# Mutating a nanobody against a Thermosporothrix protein

The target is the pyridoxamine 5'-phosphate oxidase N-terminal domain-containing protein from Thermosporothrix.

Target sequence: MTLAEQFQKLLSQPNNAIVAVNRAEGGPQITPIWYVWDGESFYFSTTKDRAKYRLIQHDPAISLLVEDGPTYIAAYGKAEVLEDNPEAIARKILEKYVPADKVEEYLPMTQAPGRIIVKLHPDKFVTSSQVLMQRA

Starting nanobody, numbered sequentially along the chain: EVQLQASGGGLVQAGGSLRLSCAASRSLSSAYYTGWYRQAPGKQRELVASIDSGGDKDYPDSVKGRFAISRDNAENTVYLQMNSLKPEDTAVYYCNTEYNGLFDFWGQGTQVTVSS

Modelled complex:
């Protein structure tokens, strides 16, 4: 699955992602988050005491939207929870969103008890140009 | 940077009520998570109430029905209403907020003591 260069660039910029997590009732929970994209998967953080974690445990199908005005990409897939070494991913997120000389200062603030990483390996993309990129 | 100030603790008789406040130096808009935690001597810190960016609230069974969290975005303040207090609710209470799914900030605690 290959994304056009403009969407790869969008995903490298420090824009918020909007994540949608299914609820049994009342439509999805929608929250803004910071994330990293590694060319294959999205990674973002939460803790085990958040509703988002419980909702994902019940229904792992999630959606993620990144936009920059008229340009957008939506990704769909199943969430995978990663519990080992959340600090490494938190560092990568900070490197994307904050000045380099602030990363070490901010890193301790990201390490609450119960911190976990959510990985989304997309099954499907929808983009503003309506070019659908699907898994080979 | 977020600074949090928790207040409203004190001594109260069993069956009584207290209202805790957590004032933030930065907006507590719907984009953020806020939680109340408590820690009794010799015990681990535990969550007692939370409110997320969408306004969804959560409580452990030990306080459900007795504690209520609320948020006032205009005052940048989150409240914990504690009713039907029991001696086992005695603890230092802390507020916490999370920004961007990643940062955790903690306030200084406020002591709650429930006498029998």
């Amino acid at each position: 699955m290959t994304l056009a260069e403009q969407f790869q660039k969008l995903l490298s910029q420090p824009n918020n992602a909007i994540v949608a997590v299914n609820r049994a009732e009342g439509g999805p929970q929608i929250t803004p988050i910071w994330y990293v994209w590694d060319g294959e998967s999205f990674y973002f953080s939460t803790t085990k005491d958040r509703a988002k974690y419980r909702l994902i445990q019940h229904d792992p199908a999630i959606s993620l939207l990144v936009e920059d005005g008229p340009t957008y990409i939506a990704a769909y897939g199943k969430a995978e929870v990663l519990e080992d070494n959340p600090e490494a991913i938190a560092r990568k997120i900070l490197e994307k969103y904050v000045p380099a000389d602030k990363v070490e200062e901010y890193l301790p603030m990201t390490q609450a008890p119960g911190r976990i990483i959510v990985k989304l390996h997309p099954d499907k993309f929808v983009t503003s140009s309506q070019v659908l990129m699907q898994r080979a | 940077e977020v600074q949090l100030q928790a207040s409203g603790g004190g001594l109260v008789q069993a069956g009584g009520s207290l209202r805790l406040s957590c004032a933030a130096s930065r907006s507590l808009s719907s984009a953020y998570y806020t939680g109340w935690y408590r820690q009794a001597p010799g015990k681990q810190r535990e969550l007692v109430a939370s409110i997320d960016s969408g306004g969804d609230k959560d409580y452990p069974d030990s306080v459900k029905g007795r504690f209520a969290i609320s948020r006032d975005n205009a005052e940048n303040t989150v409240y914990l209403q504690m009713n039907s207090l029991k001696p086992e609710d005695t603890a230092v209470y802390y507020c916490n907020t999370e920004y961007n799914g990643l940062f955790d900030f903690w306030g200084q605690g406020t002591q709650v003591t429930v006498s029998s």

All structures and binding effects here are predicted by computation, and none has been measured.

## CDR3 and the target's arginines

The first mutant has histidine in place of Asp58, lysine in place of Phe103 and glutamate in place of Asp104. Predicted binding is about the same, so the starting design remains the parent sequence. His58 trades a salt bridge with the target's Arg54 for simple contact. Lys103 still reaches the target's Tyr106 and Met109 but lets go of Trp34, Leu94 and Thr110, while Glu104 preserves the salt bridges to Arg50 and Arg115.

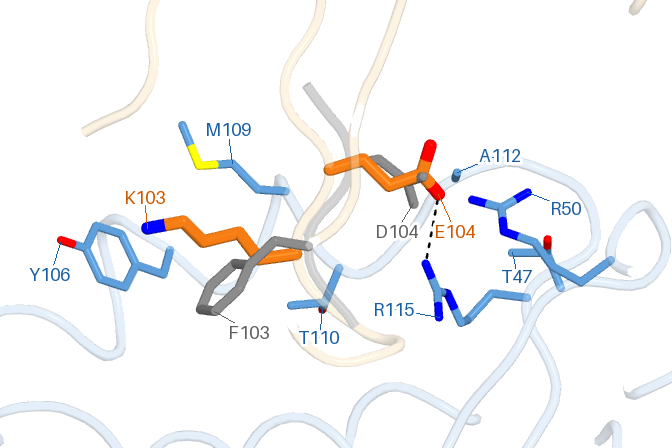
Glutamate in place of Asp104 and lysine in place of Phe103 near Arg50, Tyr106, Met109 and Arg115, with old side chains gray, new ones orange and target residues blue. Each close-up shows one of several predicted models, with close polar atoms joined by dashes; a bond that most other predictions lack is treated as absent in the text.

With arginine in place of Asp56, tryptophan in place of Asn100 and lysine in place of Asp104, the binder's predicted affinity moves downward. The mutant cannot be placed reliably on the target. In the parent, Asp56 pairs with the target's Arg23, and Asp104 with Arg50 and Arg115, so charge repulsion is a plausible cause. The bulky tryptophan could also contribute.

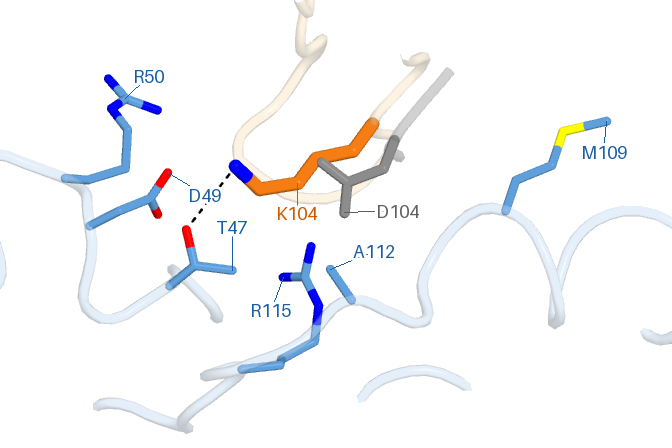
Lysine in place of Asp104, with the target's Arg50, Met109 and Arg115.

Under lysine in place of Glu98, histidine in place of Leu102 and methionine in place of Asp104, computed affinity for the target goes down sharply. Again the binding geometry is uncertain. The mutations remove both acids that pair with the target's Arg50 and put a polar ring where leucine met a greasy pocket, but their effects cannot be separated.

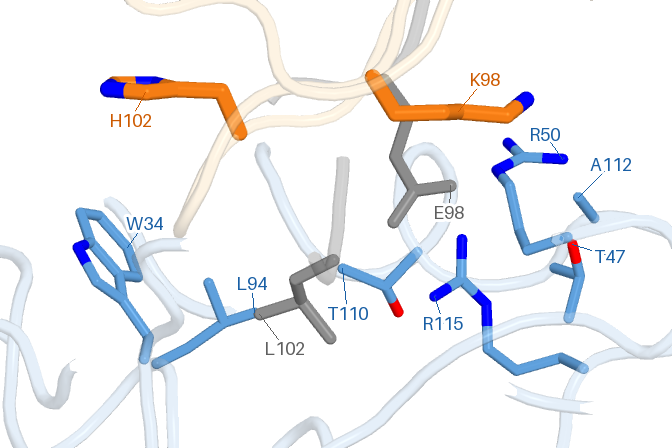
Histidine in place of Leu102 and lysine in place of Glu98, laid onto the parent's pose near the target's Arg50, Leu94 and Arg115.

The predicted binding call for phenylalanine in place of Leu102 is essentially no change. Leucine sits in this CDR3 position against the target's Ala90, Ile93, Leu94 and Thr110, with its backbone hydrogen-bonded to Arg115. Phenylalanine keeps all of that and also reaches Trp34 and Ser45. The pocket seems to accept a larger hydrophobic group without rewarding it, and leucine stays.

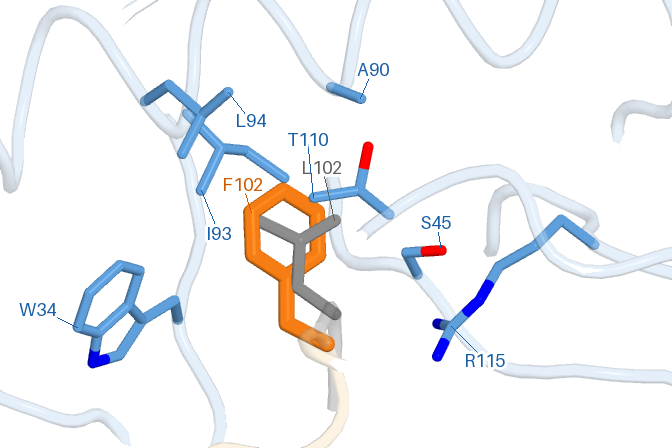
Phenylalanine in place of Leu102, among the target's Trp34, Ser45, Ala90, Ile93, Leu94 and Thr110.

Following a switch to asparagine in place of Tyr33, over in CDR1, the target is expected to be bound about as well as by the parent sequence. Both side chains rest against the target's Arg50, so the aromatic ring appears dispensable here. The parent keeps its tyrosine.

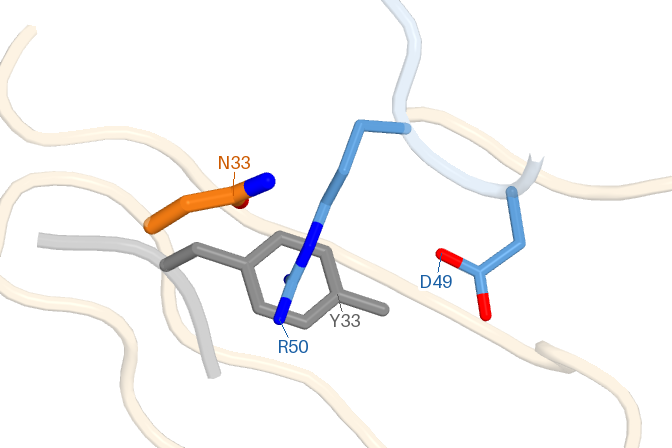
Asparagine in place of Tyr33, beside the target's Asp49 and Arg50.

Back in CDR3, predicted binding with aspartate in place of Leu102 is weaker, and no dependable pose emerges. Burying a carboxylate among the target's Ala90, Ile93 and Leu94 would strip away its water and sacrifice leucine's hydrophobic contact. That would explain why this position tolerates phenylalanine but not aspartate.

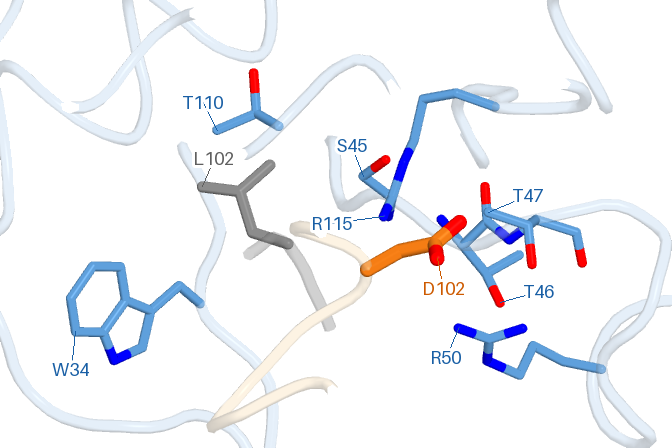
Aspartate in place of Leu102, laid onto the parent's pose near the target's Trp34, Ser45, Thr110 and Arg115.

With serine in place of Asp104, the binder's modelled affinity hardly moves. The salt bridges to the target's Arg50 and Arg115 disappear, along with contact with Ala112. The backbone hydrogen bond to Met109 survives, and the binder's Tyr32 now touches the target's Thr31. The bridges may be worth less than they look, as is common for charges near water.

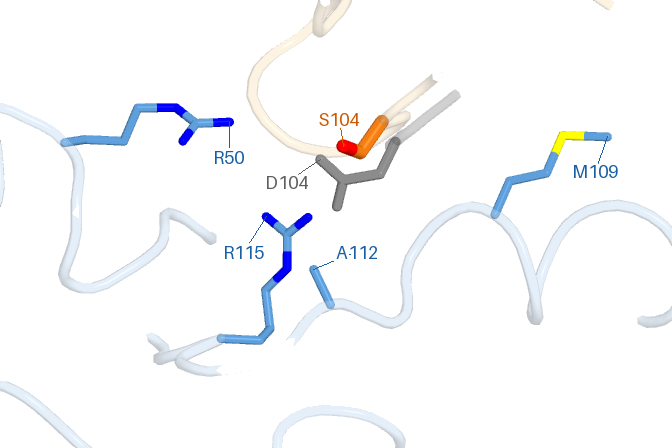
Serine in place of Asp104, with the target's Arg50, Met109, Ala112 and Arg115.

Under glutamate in place of Asp104, this time alone, predicted affinity holds steady. The longer acid keeps the bridges to the target's Arg50 and Arg115 and the backbone bond to Met109, giving up only Ala112. Neither replacement is carried forward.

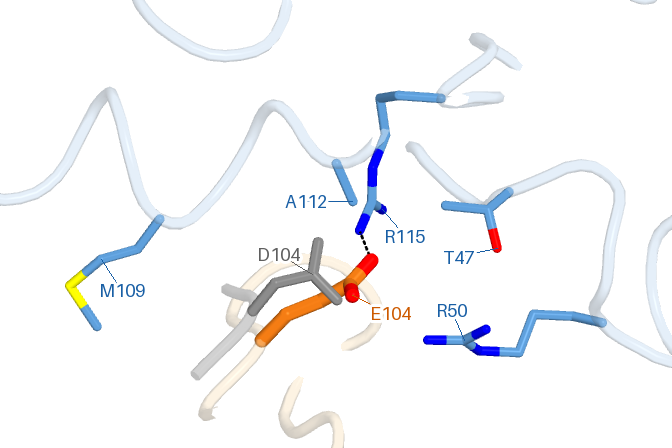
Glutamate in place of Asp104, with the target's Arg50, Met109 and Arg115.

## Around the target's Trp34

The computed call for methionine in place of Asn100 is a gain, and this mutant becomes the parent sequence. Asparagine touched only the target's Trp34, with which it shared a backbone hydrogen bond. Methionine retains both interactions and stretches across Asn16, Pro32 and Ile33, while the binder's Tyr99 also settles against Trp34. A flexible, nonpolar chain probably covers this largely hydrophobic patch better than a short amide.

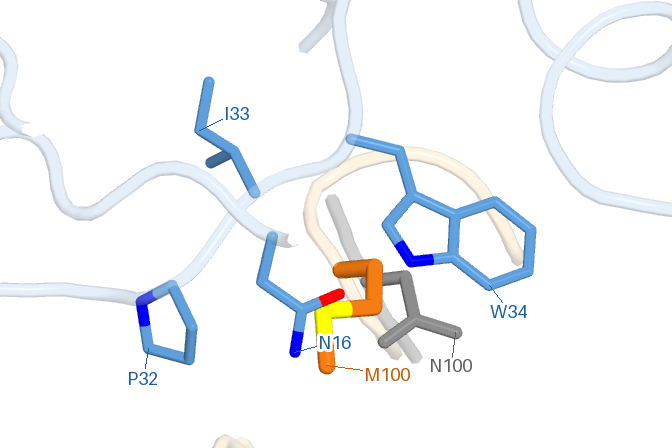
Methionine in place of Asn100, with the target's Asn16, Pro32, Ile33 and Trp34.

With phenylalanine in place of Asp58, tyrosine in place of Leu102 and valine in place of Asp104, the target is predicted to be bound less well than by the parent. Tyr102 fills the pocket and hydrogen-bonds to the backbone of the target's Ala90. However, Phe58 only touches Arg54, and Val104 cannot pair with Arg50 or Arg115. The binder's Asn96 and Glu98 also lose contacts with Arg50, and its Tyr99 leaves Trp34. These losses may add up, though no single mutation can be blamed.

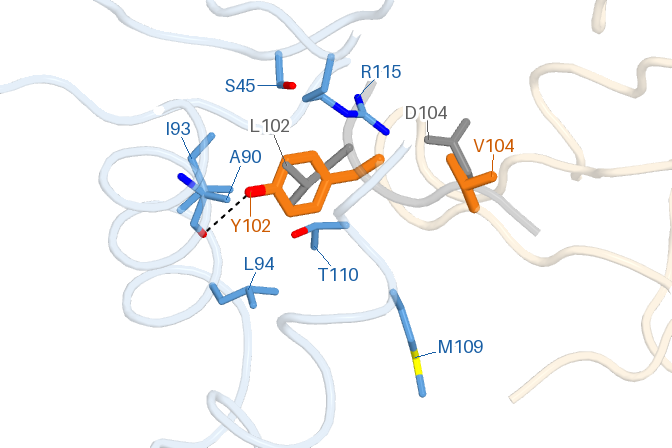
Tyrosine in place of Leu102 and valine in place of Asp104, with the target's Ala90, Ile93, Leu94, Met109 and Arg115.

Predicted binding with proline in place of Thr34, tyrosine in place of Gly35 and leucine in place of Phe103 is much stronger, and all three mutations join the parent sequence. In CDR1, Tyr35 lies against the target's Arg50, which glycine did not steadily contact. Position 34 has no lasting contact before or after, though proline might stiffen the loop. Leu103 keeps the target's Trp34, Tyr106 and Met109 but releases Leu94 and Thr110. The binder's Tyr33 shifts from Arg50 to Thr31, and its Glu98 gains a salt bridge to Arg115. The credit belongs to the combination.

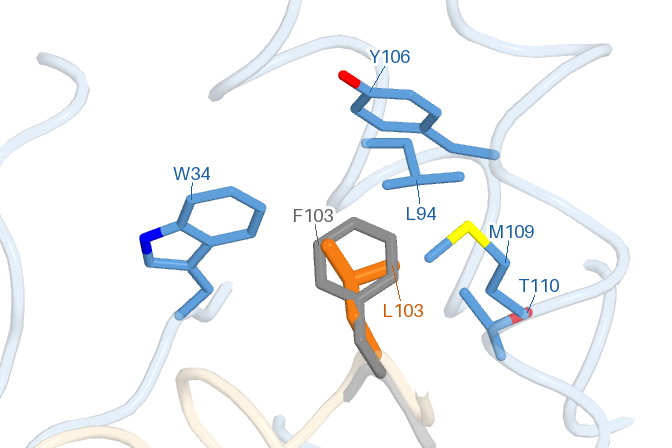
Leucine in place of Phe103, with the target's Trp34, Leu94, Tyr106, Met109 and Thr110.

With isoleucine in place of Tyr35, phenylalanine in place of Tyr99 and arginine in place of Leu103, the binder's expected affinity moves downward. Ile35 still meets the target's Arg50 and adds Asp49, and Phe99 stays against Trp34. Arg103 exchanges Trp34 for Leu94, bringing a charge into a hydrophobic patch. Elsewhere, the binder's Tyr33 gains a backbone hydrogen bond to Arg50, but its Tyr37 and Asp104 lose their bonds to that arginine, and Asp58 loses Arg54. The disrupted polar network may matter as much as any one side chain.

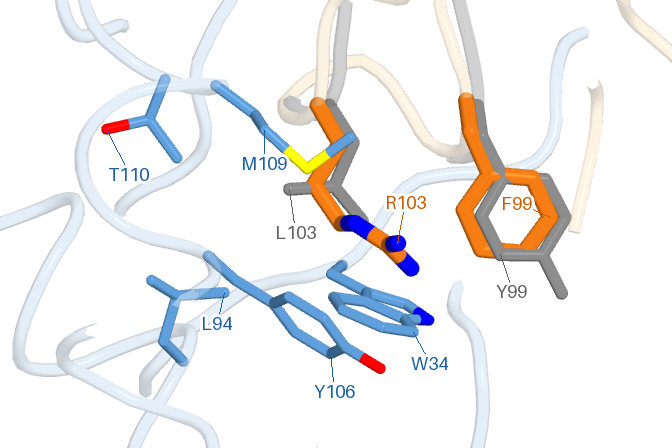
Arginine in place of Leu103 and phenylalanine in place of Tyr99, near the target's Trp34, Leu94, Tyr106 and Met109.

## CDR2 and its neighbours

Under leucine in place of Asp52, modelled affinity goes up, and the mutation enters the parent sequence. The aspartate only grazed the target's Arg23. Leucine nestles against Ala51, and the binder's framework residue Leu47 comes into contact with Arg50. Exchanging an underused charge for nonpolar contact probably helps in this setting.

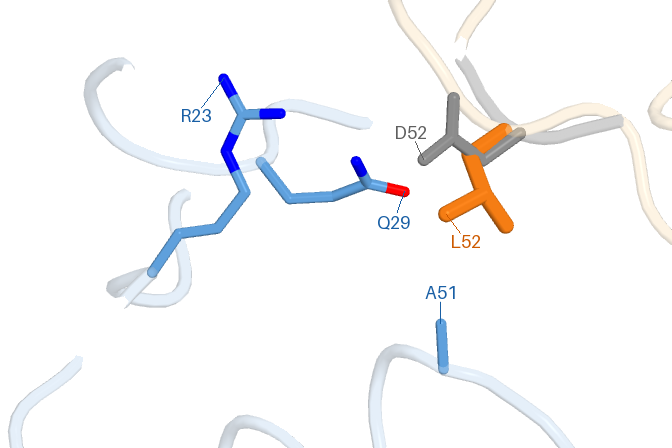
Leucine in place of Asp52, with the target's Arg23, Gln29 and Ala51.

The predicted call for glycine in place of Tyr35, aspartate in place of Gly54 and glycine in place of Met100 is a large loss. Asp54 forms a new salt bridge with the target's Arg23, but Gly35 no longer holds Arg50, and Gly100 retains only the backbone bond to Trp34. The binder's Tyr37 also parts from the target's Asp49. Lost packing and looser loops could both contribute, as could replacing the flexible glycine in CDR2.

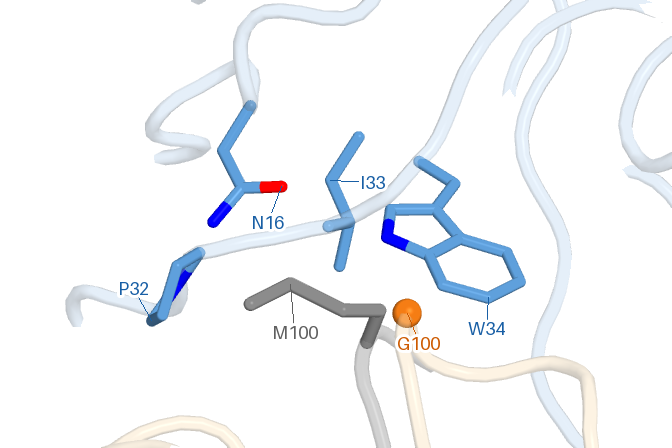
Glycine in place of Met100, with the target's Asn16, Pro32, Ile33 and Trp34.

With valine in place of Leu52, arginine in place of Ser53 and serine in place of Asp104, the target is expected to be bound far less well than by the parent. Val52 leaves the target's Ala51 and just brushes Gln29. Ser53 had hydrogen-bonded to Gln29 and the backbone of Ile30, whereas arginine only skims Ile30. Ser104 drops its salt bridges, and the binder's Leu47 and Glu98 lose packing against Arg50, although Tyr35 gains a hydrogen bond there. Serine at 104 was tolerated in an earlier parent, so suspicion falls mainly on the CDR2 mutations.

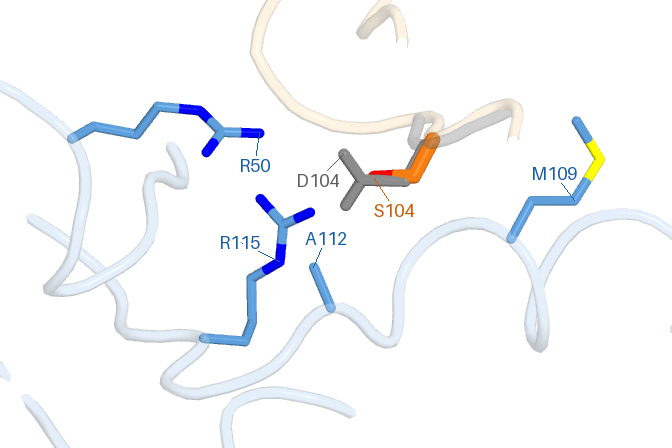
Serine in place of Asp104, with the target's Arg50, Met109, Ala112 and Arg115.

Computed binding with glycine in place of Tyr35, aspartate in place of Leu52 and asparagine in place of Met100 is about the same, and the parent is retained. All three restore starting residues. Gly35 loses the target's Arg50, but Asp52 hydrogen-bonds to Gln29, and Asn100 hydrogen-bonds to Asn16 while touching Ile33 and Trp34. The binder's Tyr33 gains bonds to Gln29 and Arg50, while its Tyr37, Ser53 and Glu98 lose polar contacts. The contacts do not fully explain the tie, which suggests that the earlier predicted gains depend on context.

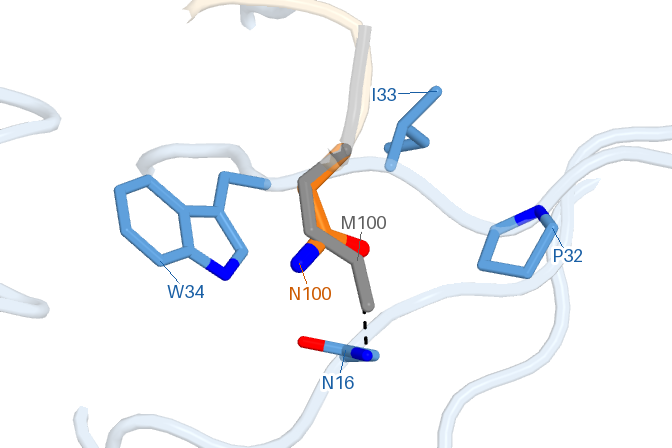
Asparagine in place of Met100, with the target's Asn16, Pro32, Ile33 and Trp34.

## What the target wants from a binder

The best design carries Pro34, Tyr35, Leu52, Met100 and Leu103. It is predicted to bind far better than the starting nanobody, and its interface is modelled with confidence.

Final sequence: EVQLQASGGGLVQAGGSLRLSCAASRSLSSAYYPYWYRQAPGKQRELVASILSGGDKDYPDSVKGRFAISRDNAENTVYLQMNSLKPEDTAVYYCNTEYMGLLDFWGQGTQVTVSS

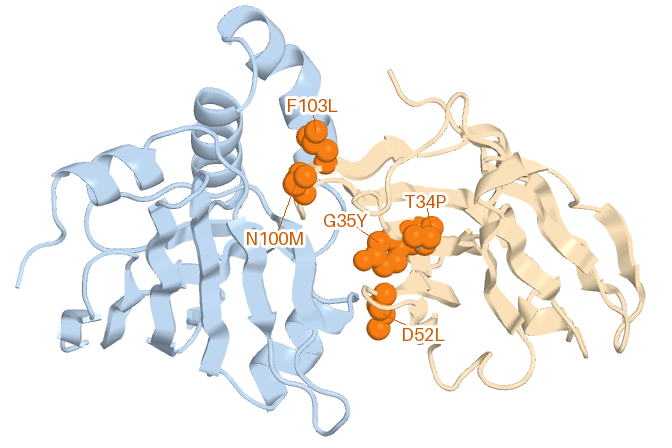
The final complex, with the target pale blue, the binder pale orange and side chains that differ from the start as orange spheres.

The predictions favor a CDR3 that is held by backbone hydrogen bonds to the target's Trp34, Met109 and Arg115 and presents hydrophobic side chains. Binder position 102 suits leucine or phenylalanine in the pocket lined by Ala90, Ile93, Leu94 and Thr110. Position 103 accommodates leucine against Trp34, Tyr106 and Met109. Methionine at 100 covers Pro32 and Ile33, although asparagine can serve in some combinations.

Outside CDR3, they favor the binder's Pro34 and Tyr35 as a set with Leu103, leucine at 52 against the target's Ala51, and keeping Ser53 bonded to Gln29 and Ile30. The acids at binder positions 56, 58, 98 and 104 complement the target's Arg23, Arg54, Arg50 and Arg115, though position 104 also tolerates serine on its own.

The clearest thing to avoid is aspartate in the pocket at 102. Positive charges facing the target's arginines, arginine at 53 and glycine at 100 also look risky, but they appear only in combined mutants, so the predictions against them are less certain.